Interviewer: What is the target?

Designer: Chorismate mutase from an Acidobacteriota bacterium, possibly one domain of the protein. The site is an arginine-rich helical surface and a neighboring loop.

Interviewer: The target sequence is MKLEEWRNEIDSIDAEITRLVNHRAMIARQIGVLKAKAGLPTVDAEREEAVMKNVCSQNTGALKDEAVVRIFRRIIHESRQMQIESNRQMFKNGAEVGR

The starting binder, a 94-residue minibinder, is SKSAVEILEEFLEKEEKKLEEAKKIISKQKDEDLEFEFDDTKSQAVQLALEALFVVKKLESPEEKEKKADEFLKFIYPLLDKLREILDKALAKQ

Co-folded model of the target and the binder:
Amino acid sequence: MKLEEWRNEIDSIDAEITRLVNHRAMIARQIGVLKAKAGLPTVDAEREEAVMKNVCSQNTGALKDEAVVRIFRRIIHESRQMQIESNRQMFKNGAEVGR
Amino acid sequence: SKSAVEILEEFLEKEEKKLEEAKKIISKQKDEDLEFEFDDTKSQAVQLALEALFVVKKLESPEEKEKKADEFLKFIYPLLDKLREILDKALAKQ
């Protein structure tokens, strides 16, 4: 297989990773909405630890568990930043209503 | 003593900015893992504070607001302690 064919394979994989990361972020947002409705905090150290254990248990690939954990911590962090940015915008718009 | 709701409001208005200044100290260590740990921990505290204020806004009773805000603060305080630990580690390396 030539270099360009390998690069095309990587491009296809990157498209799927991008789609899945975004889908995960949207599901996490929905979970956050449900928790807010129930008056429960979204951040849960025990749940995040369980996520890391789960991804490590499924890791049979070339990456070390430590590397997989670092990737998922970054994914979770960026998903949280999206929710924070959205929540801050709602606060800012509410304040502009002339309170 | 300050109410739980006042503490959450003060966190978002004032303390978050102080944490951004503290991050400059962390960044000087050129330790990407430590910097990420600080950013991630801070973001967790910010998210909880915003959620707490959204939740309490829908409650009518001041007593219910305080009880719910205090429940969120129980999750926020350990994160603030962790931020202080990270800052202390960064300062000790100077």

How do they meet?

Designer: All structures and binding effects here are computed, not measured. The binder's second helix runs along the target from Arg73 to Phe91, and its third meets the target loop from Gly39 to Val43. Each design is compared with the current lead, initially this starting binder.

Interviewer: Should D40N go into affinity maturation?

Designer: Optional; predicted binding is about the same. In the second helix, Asp40 forms salt bridges with target Arg73 and Arg80 but sits near the like-charged Glu48. Neutral asparagine sheds both attraction and repulsion while hydrogen-bonding to target His77 and Arg80, so the changes may cancel.

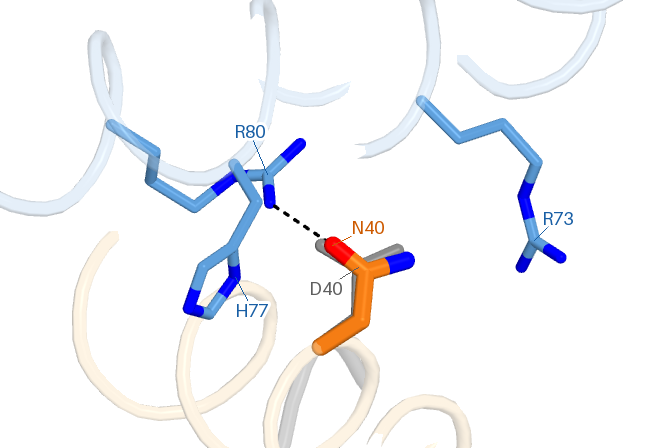
D40N beside target Arg73, His77 and Arg80, with the old side chain gray, the new one orange and target residues blue. Dashes in these pictures mark polar contacts in a single prediction; the discussion ignores those that don't recur across predictions.

Interviewer: Is F36W a gain-of-binding swap?

Designer: No, it is predicted to lose binding. Phe36, in the second helix, lies against target Arg73, Arg74 and His77. Tryptophan touches the same residues, so the contacts don't explain the loss.

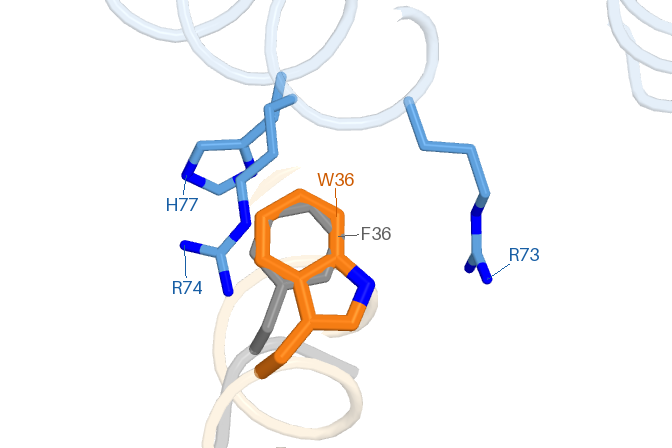
F36W with target Arg73, Arg74 and His77.

Interviewer: If we make F36V and F54L, do we lose affinity?

Designer: Yes, predicted affinity falls. Val36 reaches only target Arg73. Further along the helix, Leu54 keeps phenylalanine's contacts with target Asn87, Met90 and Phe91. Binder Asp39 gains bonds to Arg74 and His77, while Asp40 loses its hydrogen bond to His77. Reduced coverage at 36 is a plausible cause, but neither swap is isolated.

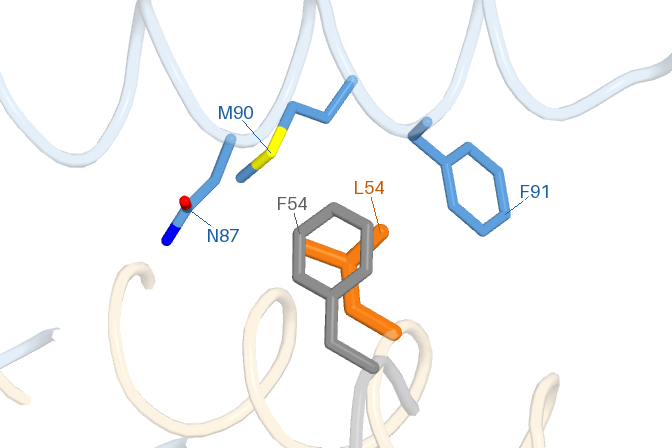
F54L with target Asn87, Met90 and Phe91.

Interviewer: Briefly, what should we expect from L50R with K68N?

Designer: Weaker predicted binding. Leu50, in the second helix, rests against target Ile84, Asn87 and Phe91. Arginine gives that up and puts positive charge near target Arg88. In the third helix, Asn68 loses lysine's hydrogen bond to the target's Gly39 backbone. The binder shifts, making some new contacts but breaking the salt bridge from its Glu16 to Arg88. Either swap could be responsible.

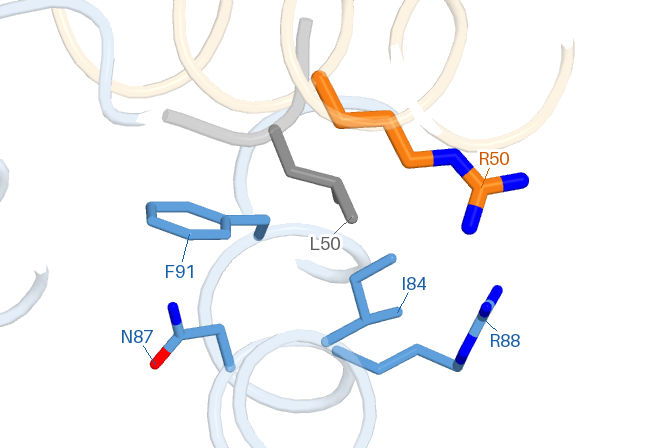
L50R with target Ile84, Asn87, Arg88 and Phe91.

Interviewer: Are Q44R and Q47A worth taking into maturation?

Designer: Optional; binding seems unaffected in the prediction. Both sit mid-interface on the second helix. Arg44 keeps glutamine's contacts with target Val43 and Arg80 and adds a salt bridge to Glu48, though its charge is close to Arg80's. Ala47 loses glutamine's hydrogen bonds to target Arg80 and Gln83 but still touches Arg80 and Ile84. Those bonds may be dispensable, or Arg44 may compensate.

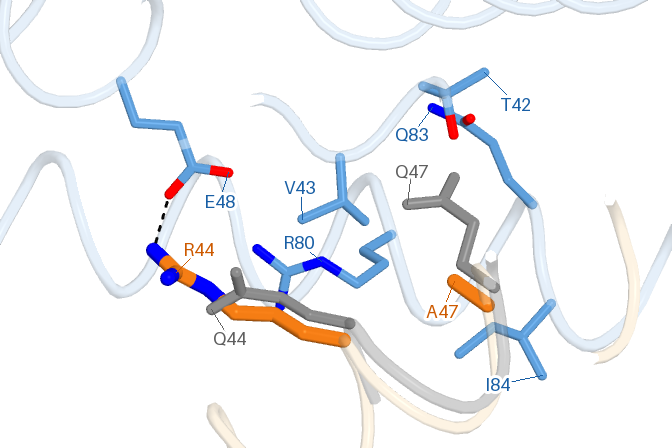
Q47A and Q44R with target Thr42, Val43, Glu48, Arg80, Gln83 and Ile84.

Interviewer: Do Q47N and F72Q make a gain-of-binding design?

Designer: No, predicted binding drops sharply. The binder can no longer be placed reliably, so there are no new contacts to read. Asparagine shortens the side chain at 47, and glutamine replaces a third-helix ring that lay against target Leu40 and Pro41. Either could undermine the fit.

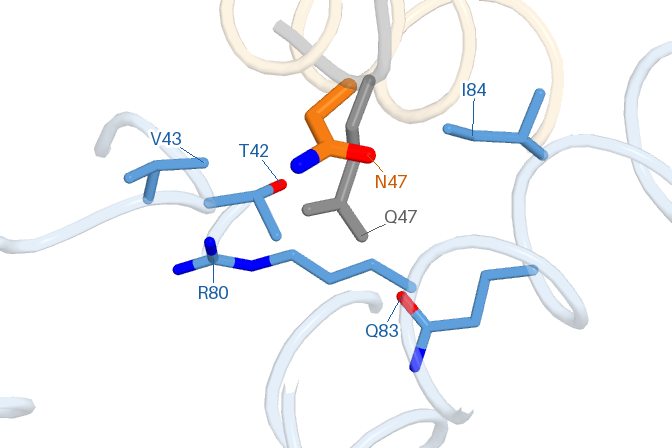
Q47N with target Thr42, Val43, Arg80, Gln83 and Ile84.

Interviewer: Do we lose affinity with Q44D and Q47N?

Designer: Yes, it is predicted to fall. Asp44 forms a salt bridge with target Arg80 but lies near the negative Glu48. Asn47 hydrogen-bonds to target Thr42 and Asn87 instead of Arg80 and Gln83, and binder Ser43 also loses its bond to Arg80. The milder loss suggests F72Q contributed to the previous drop, though Q47N never appears alone.

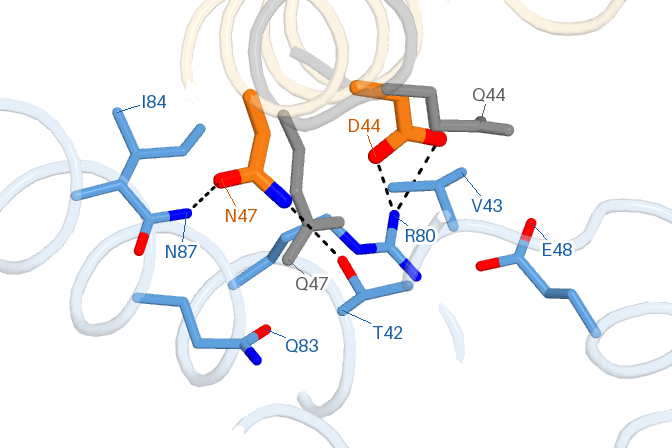
Q47N and Q44D with target Thr42, Val43, Glu48, Arg80, Gln83, Ile84 and Asn87.

Interviewer: What is the expected effect of F54N?

Designer: It is expected to enhance binding, and this design becomes the current lead. Asparagine stays against target Met90 and Phe91 and adds hydrogen bonds to the backbone of Asn87 and Phe91. Neither phenylalanine nor leucine has a side chain that can make those bonds, which may explain the gain. Elsewhere, binder Lys57 bonds to the Met90 backbone, and Asp33 pairs with target Arg74.

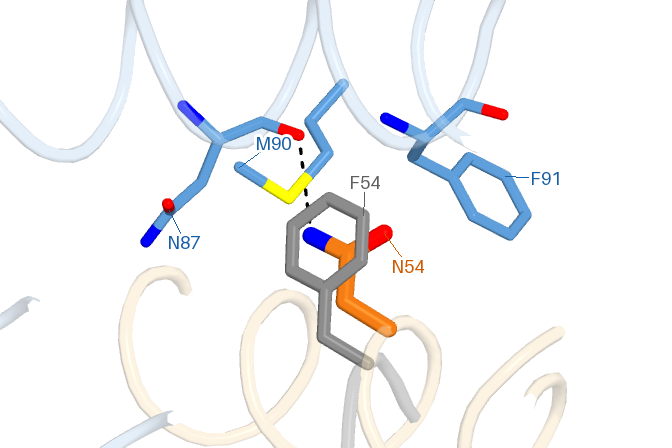
F54N with target Asn87, Met90 and Phe91.

Interviewer: Should K2M with I86V go into maturation?

Designer: Optional; predicted binding holds level. Position 2, in the binder's opening loop, and position 86, in its third helix, make no lasting target contact before or after. Binder Lys57 picks up contact with target Gly94, to no evident benefit.

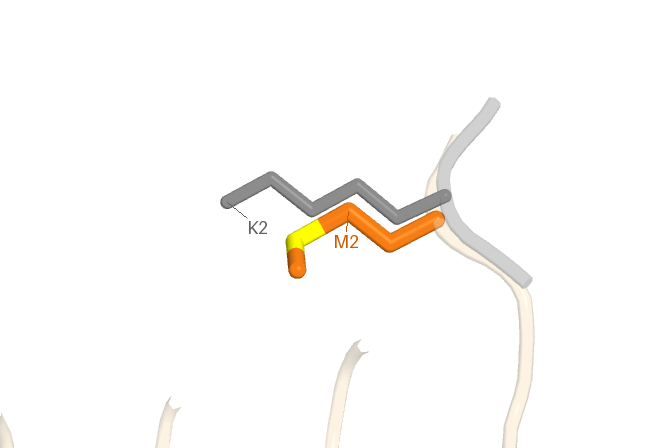
K2M, with no target residue close enough to be drawn.

Interviewer: Does D39E count as a gain of binding?

Designer: No, it is predicted to be neutral. Asp39, in the second helix, only grazes target His77. Glutamate keeps the charge, and despite its extra length does no more.

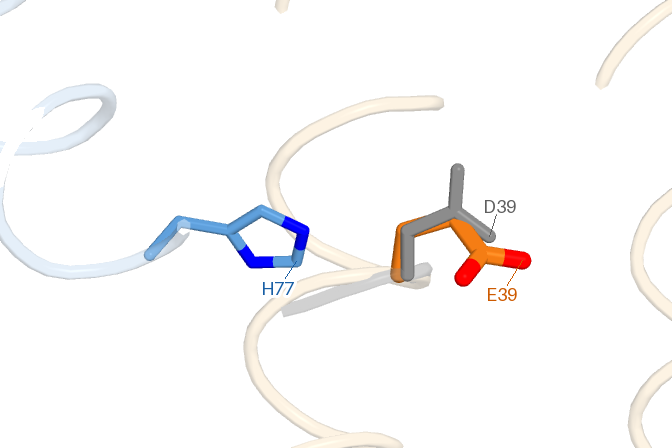
D39E with target His77.

Interviewer: Would E9Y cost us affinity?

Designer: No, predicted affinity is kept. Glu9, in the first helix, has no consistent target partner. Tyrosine reaches target Phe91, as binder Leu12 now does too. An aromatic partner suits that ring, but the added contact brings no clear gain.

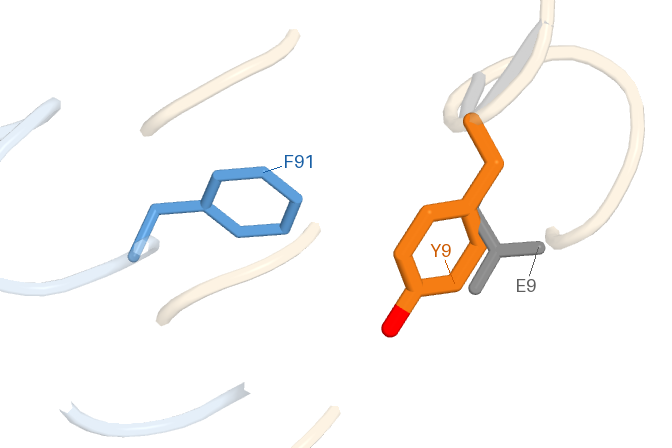
E9Y with target Phe91.

Interviewer: In short, what do you expect from D39N with L50E?

Designer: Much weaker predicted binding. Asn39 loses the faint touch on target His77, and Glu50 loses the contacts leucine makes in the current lead with target Asn87 and Arg88. As in the L50R design, binder Glu16, Ser43 and Val46 lose their contacts with Arg88, Arg80 and Ile84, respectively. That repetition suggests position 50 tolerates charge of either sign poorly, though both designs carry a second swap.

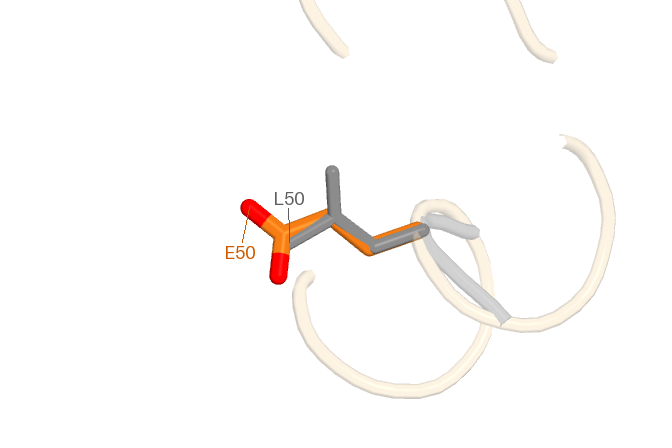
L50E, with the old binder laid onto the new pose and no target residue close enough to be drawn.

Interviewer: Does S1G belong in the maturation round?

Designer: Optional; modelled binding is essentially unchanged. Glycine removes the side chain at the start of the binder's opening loop, where neither residue engages the target.

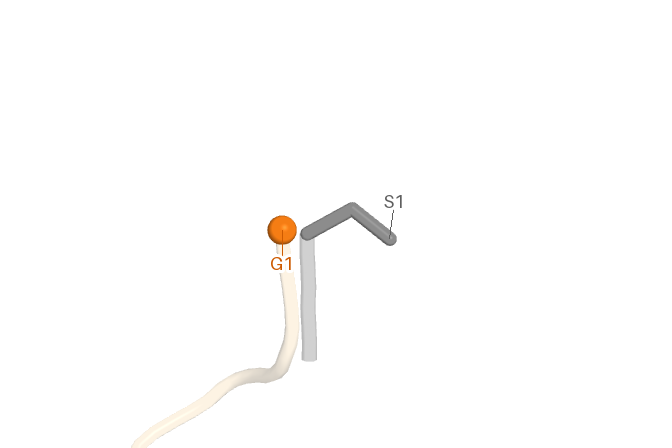
S1G, with no target residue near enough to show.

Interviewer: Is K2M with S27A a gain-of-binding design?

Designer: No, the prediction is neutral. Lys2 and the first helix's Ser27 have no regular target contact, and their less polar replacements find none.

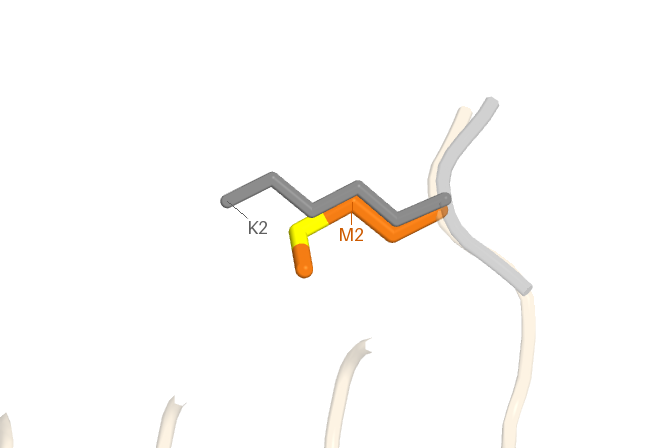
K2M, with no target residue within drawing range.

Interviewer: If we make Q47L and F75L, does affinity suffer?

Designer: No, predicted affinity rises, and this becomes the current lead. Gln47 hydrogen-bonded to target Thr42, Arg80 and Gln83. Leucine gives up those bonds and nestles among Thr42, Val43, Arg80, Gln83, Ile84 and Asn87. A nonpolar side chain of this size may fill the space between target loop and helix better than glutamine, alanine or asparagine.

In the third helix, Leu75 keeps phenylalanine's contact with target Pro41. Binder Asn54 gains a hydrogen bond to Asn87, while Phe72 loses touch with target Gly39 and Leu40. The swaps come together, so neither gets sole credit.

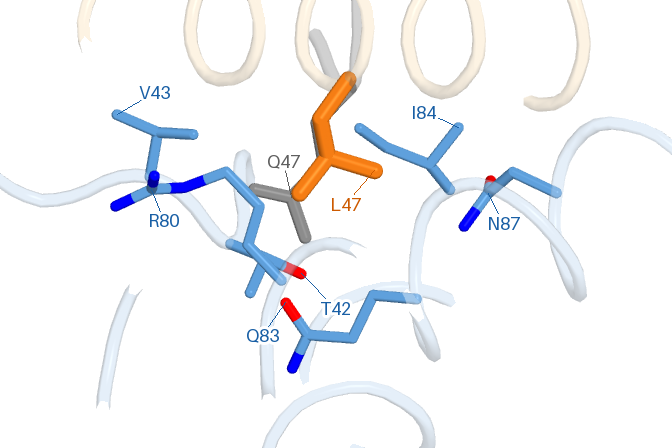
Q47L with target Thr42, Val43, Arg80, Gln83, Ile84 and Asn87.

Interviewer: What is the expected effect of D39E on this lead?

Designer: Little or none on predicted binding. Again, both acidic side chains merely brush target His77.

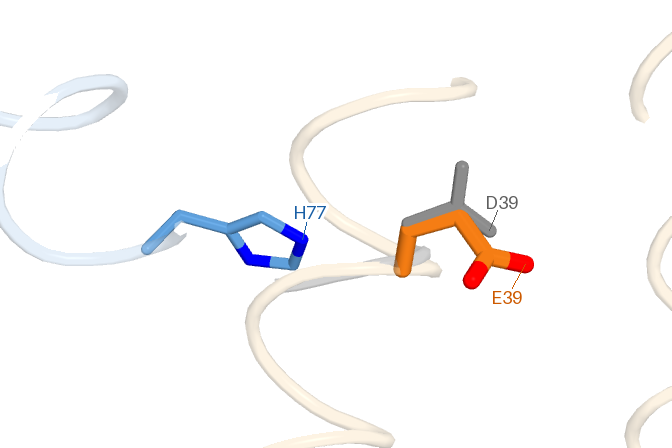
D39E beside target His77.

Interviewer: Should K57I go into maturation?

Designer: Optional; it seems neutral in the prediction. Lys57, late in the second helix, only skims target Met90, Phe91 and Gly94 in the current lead. Isoleucine drops the charge and settles against Gly94, apparently an even trade.

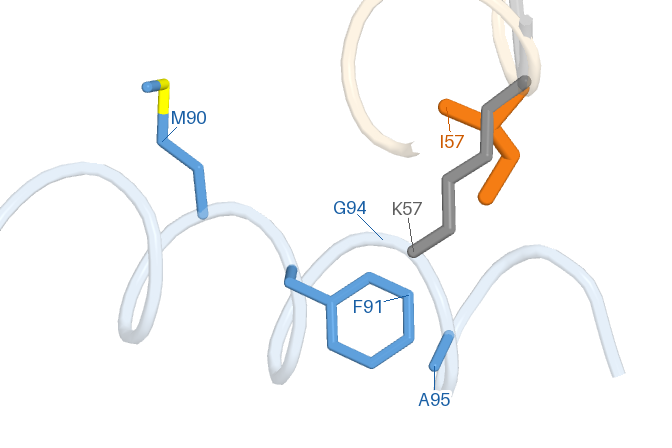
K57I with target Met90, Phe91, Gly94 and Ala95.

Interviewer: Is E9Y a gain-of-binding swap on this lead?

Designer: No, predicted binding stays about the same. Where glutamate had no partner, tyrosine meets target Phe91 and Arg99. Binder Leu12 also reaches Phe91, and Ser43 switches its hydrogen bond from target Arg80 to Gln81. Extra contact at this edge again brings no clear benefit.

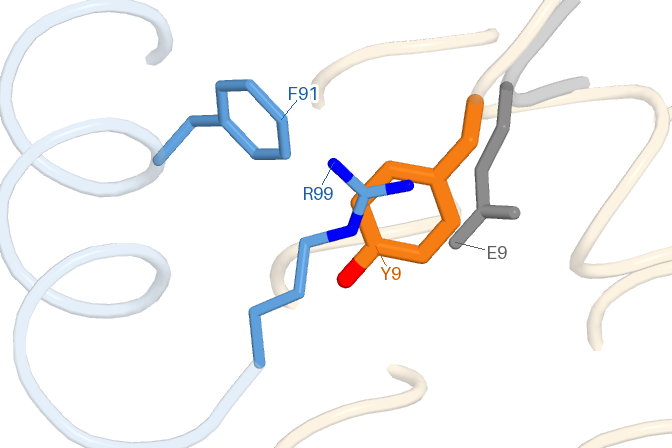
E9Y with target Phe91 and Arg99.

Interviewer: Which design comes out best overall?

Designer: The one carrying F54N, Q47L and F75L. It is predicted to bind better than the start, with a confidently modelled interface. Its sequence is SKSAVEILEEFLEKEEKKLEEAKKIISKQKDEDLEFEFDDTKSQAVLLALEALNVVKKLESPEEKEKKADEFLKLIYPLLDKLREILDKALAKQ

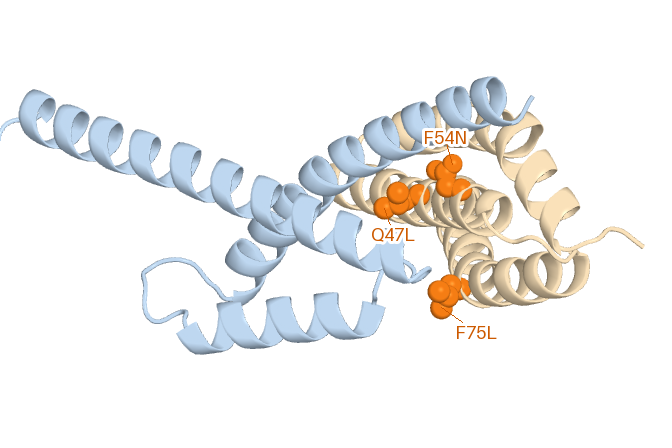
The final complex, with the target pale blue, the binder pale orange and side chains that differ from the start as orange spheres.

Interviewer: What does this target want from a binder?

Designer: The predictions favor a nonpolar center on the binder's second helix: Val46, Leu47 and Leu50 around target Ile84, with the support for Leu47 coming from its pairing with Leu75. The clearest single preference is asparagine at 54, bonding to the target backbone at Asn87 and Phe91. At 36, they favor phenylalanine against target Arg73, Arg74 and His77.

The best model also holds the target loop through hydrogen bonds from Glu51 and Lys68, with Phe72 and Leu75 against Pro41. Acidic Glu16, Asp33 and Asp40 meet target arginines, although asparagine serves about as well at 40.

The predictions argue against tryptophan at 36 and, from paired swaps only, against valine at 36, charge at 50, asparagine at 47 and glutamine at 72. They give little reason to pursue swaps far from the interface or extra contacts at its rim.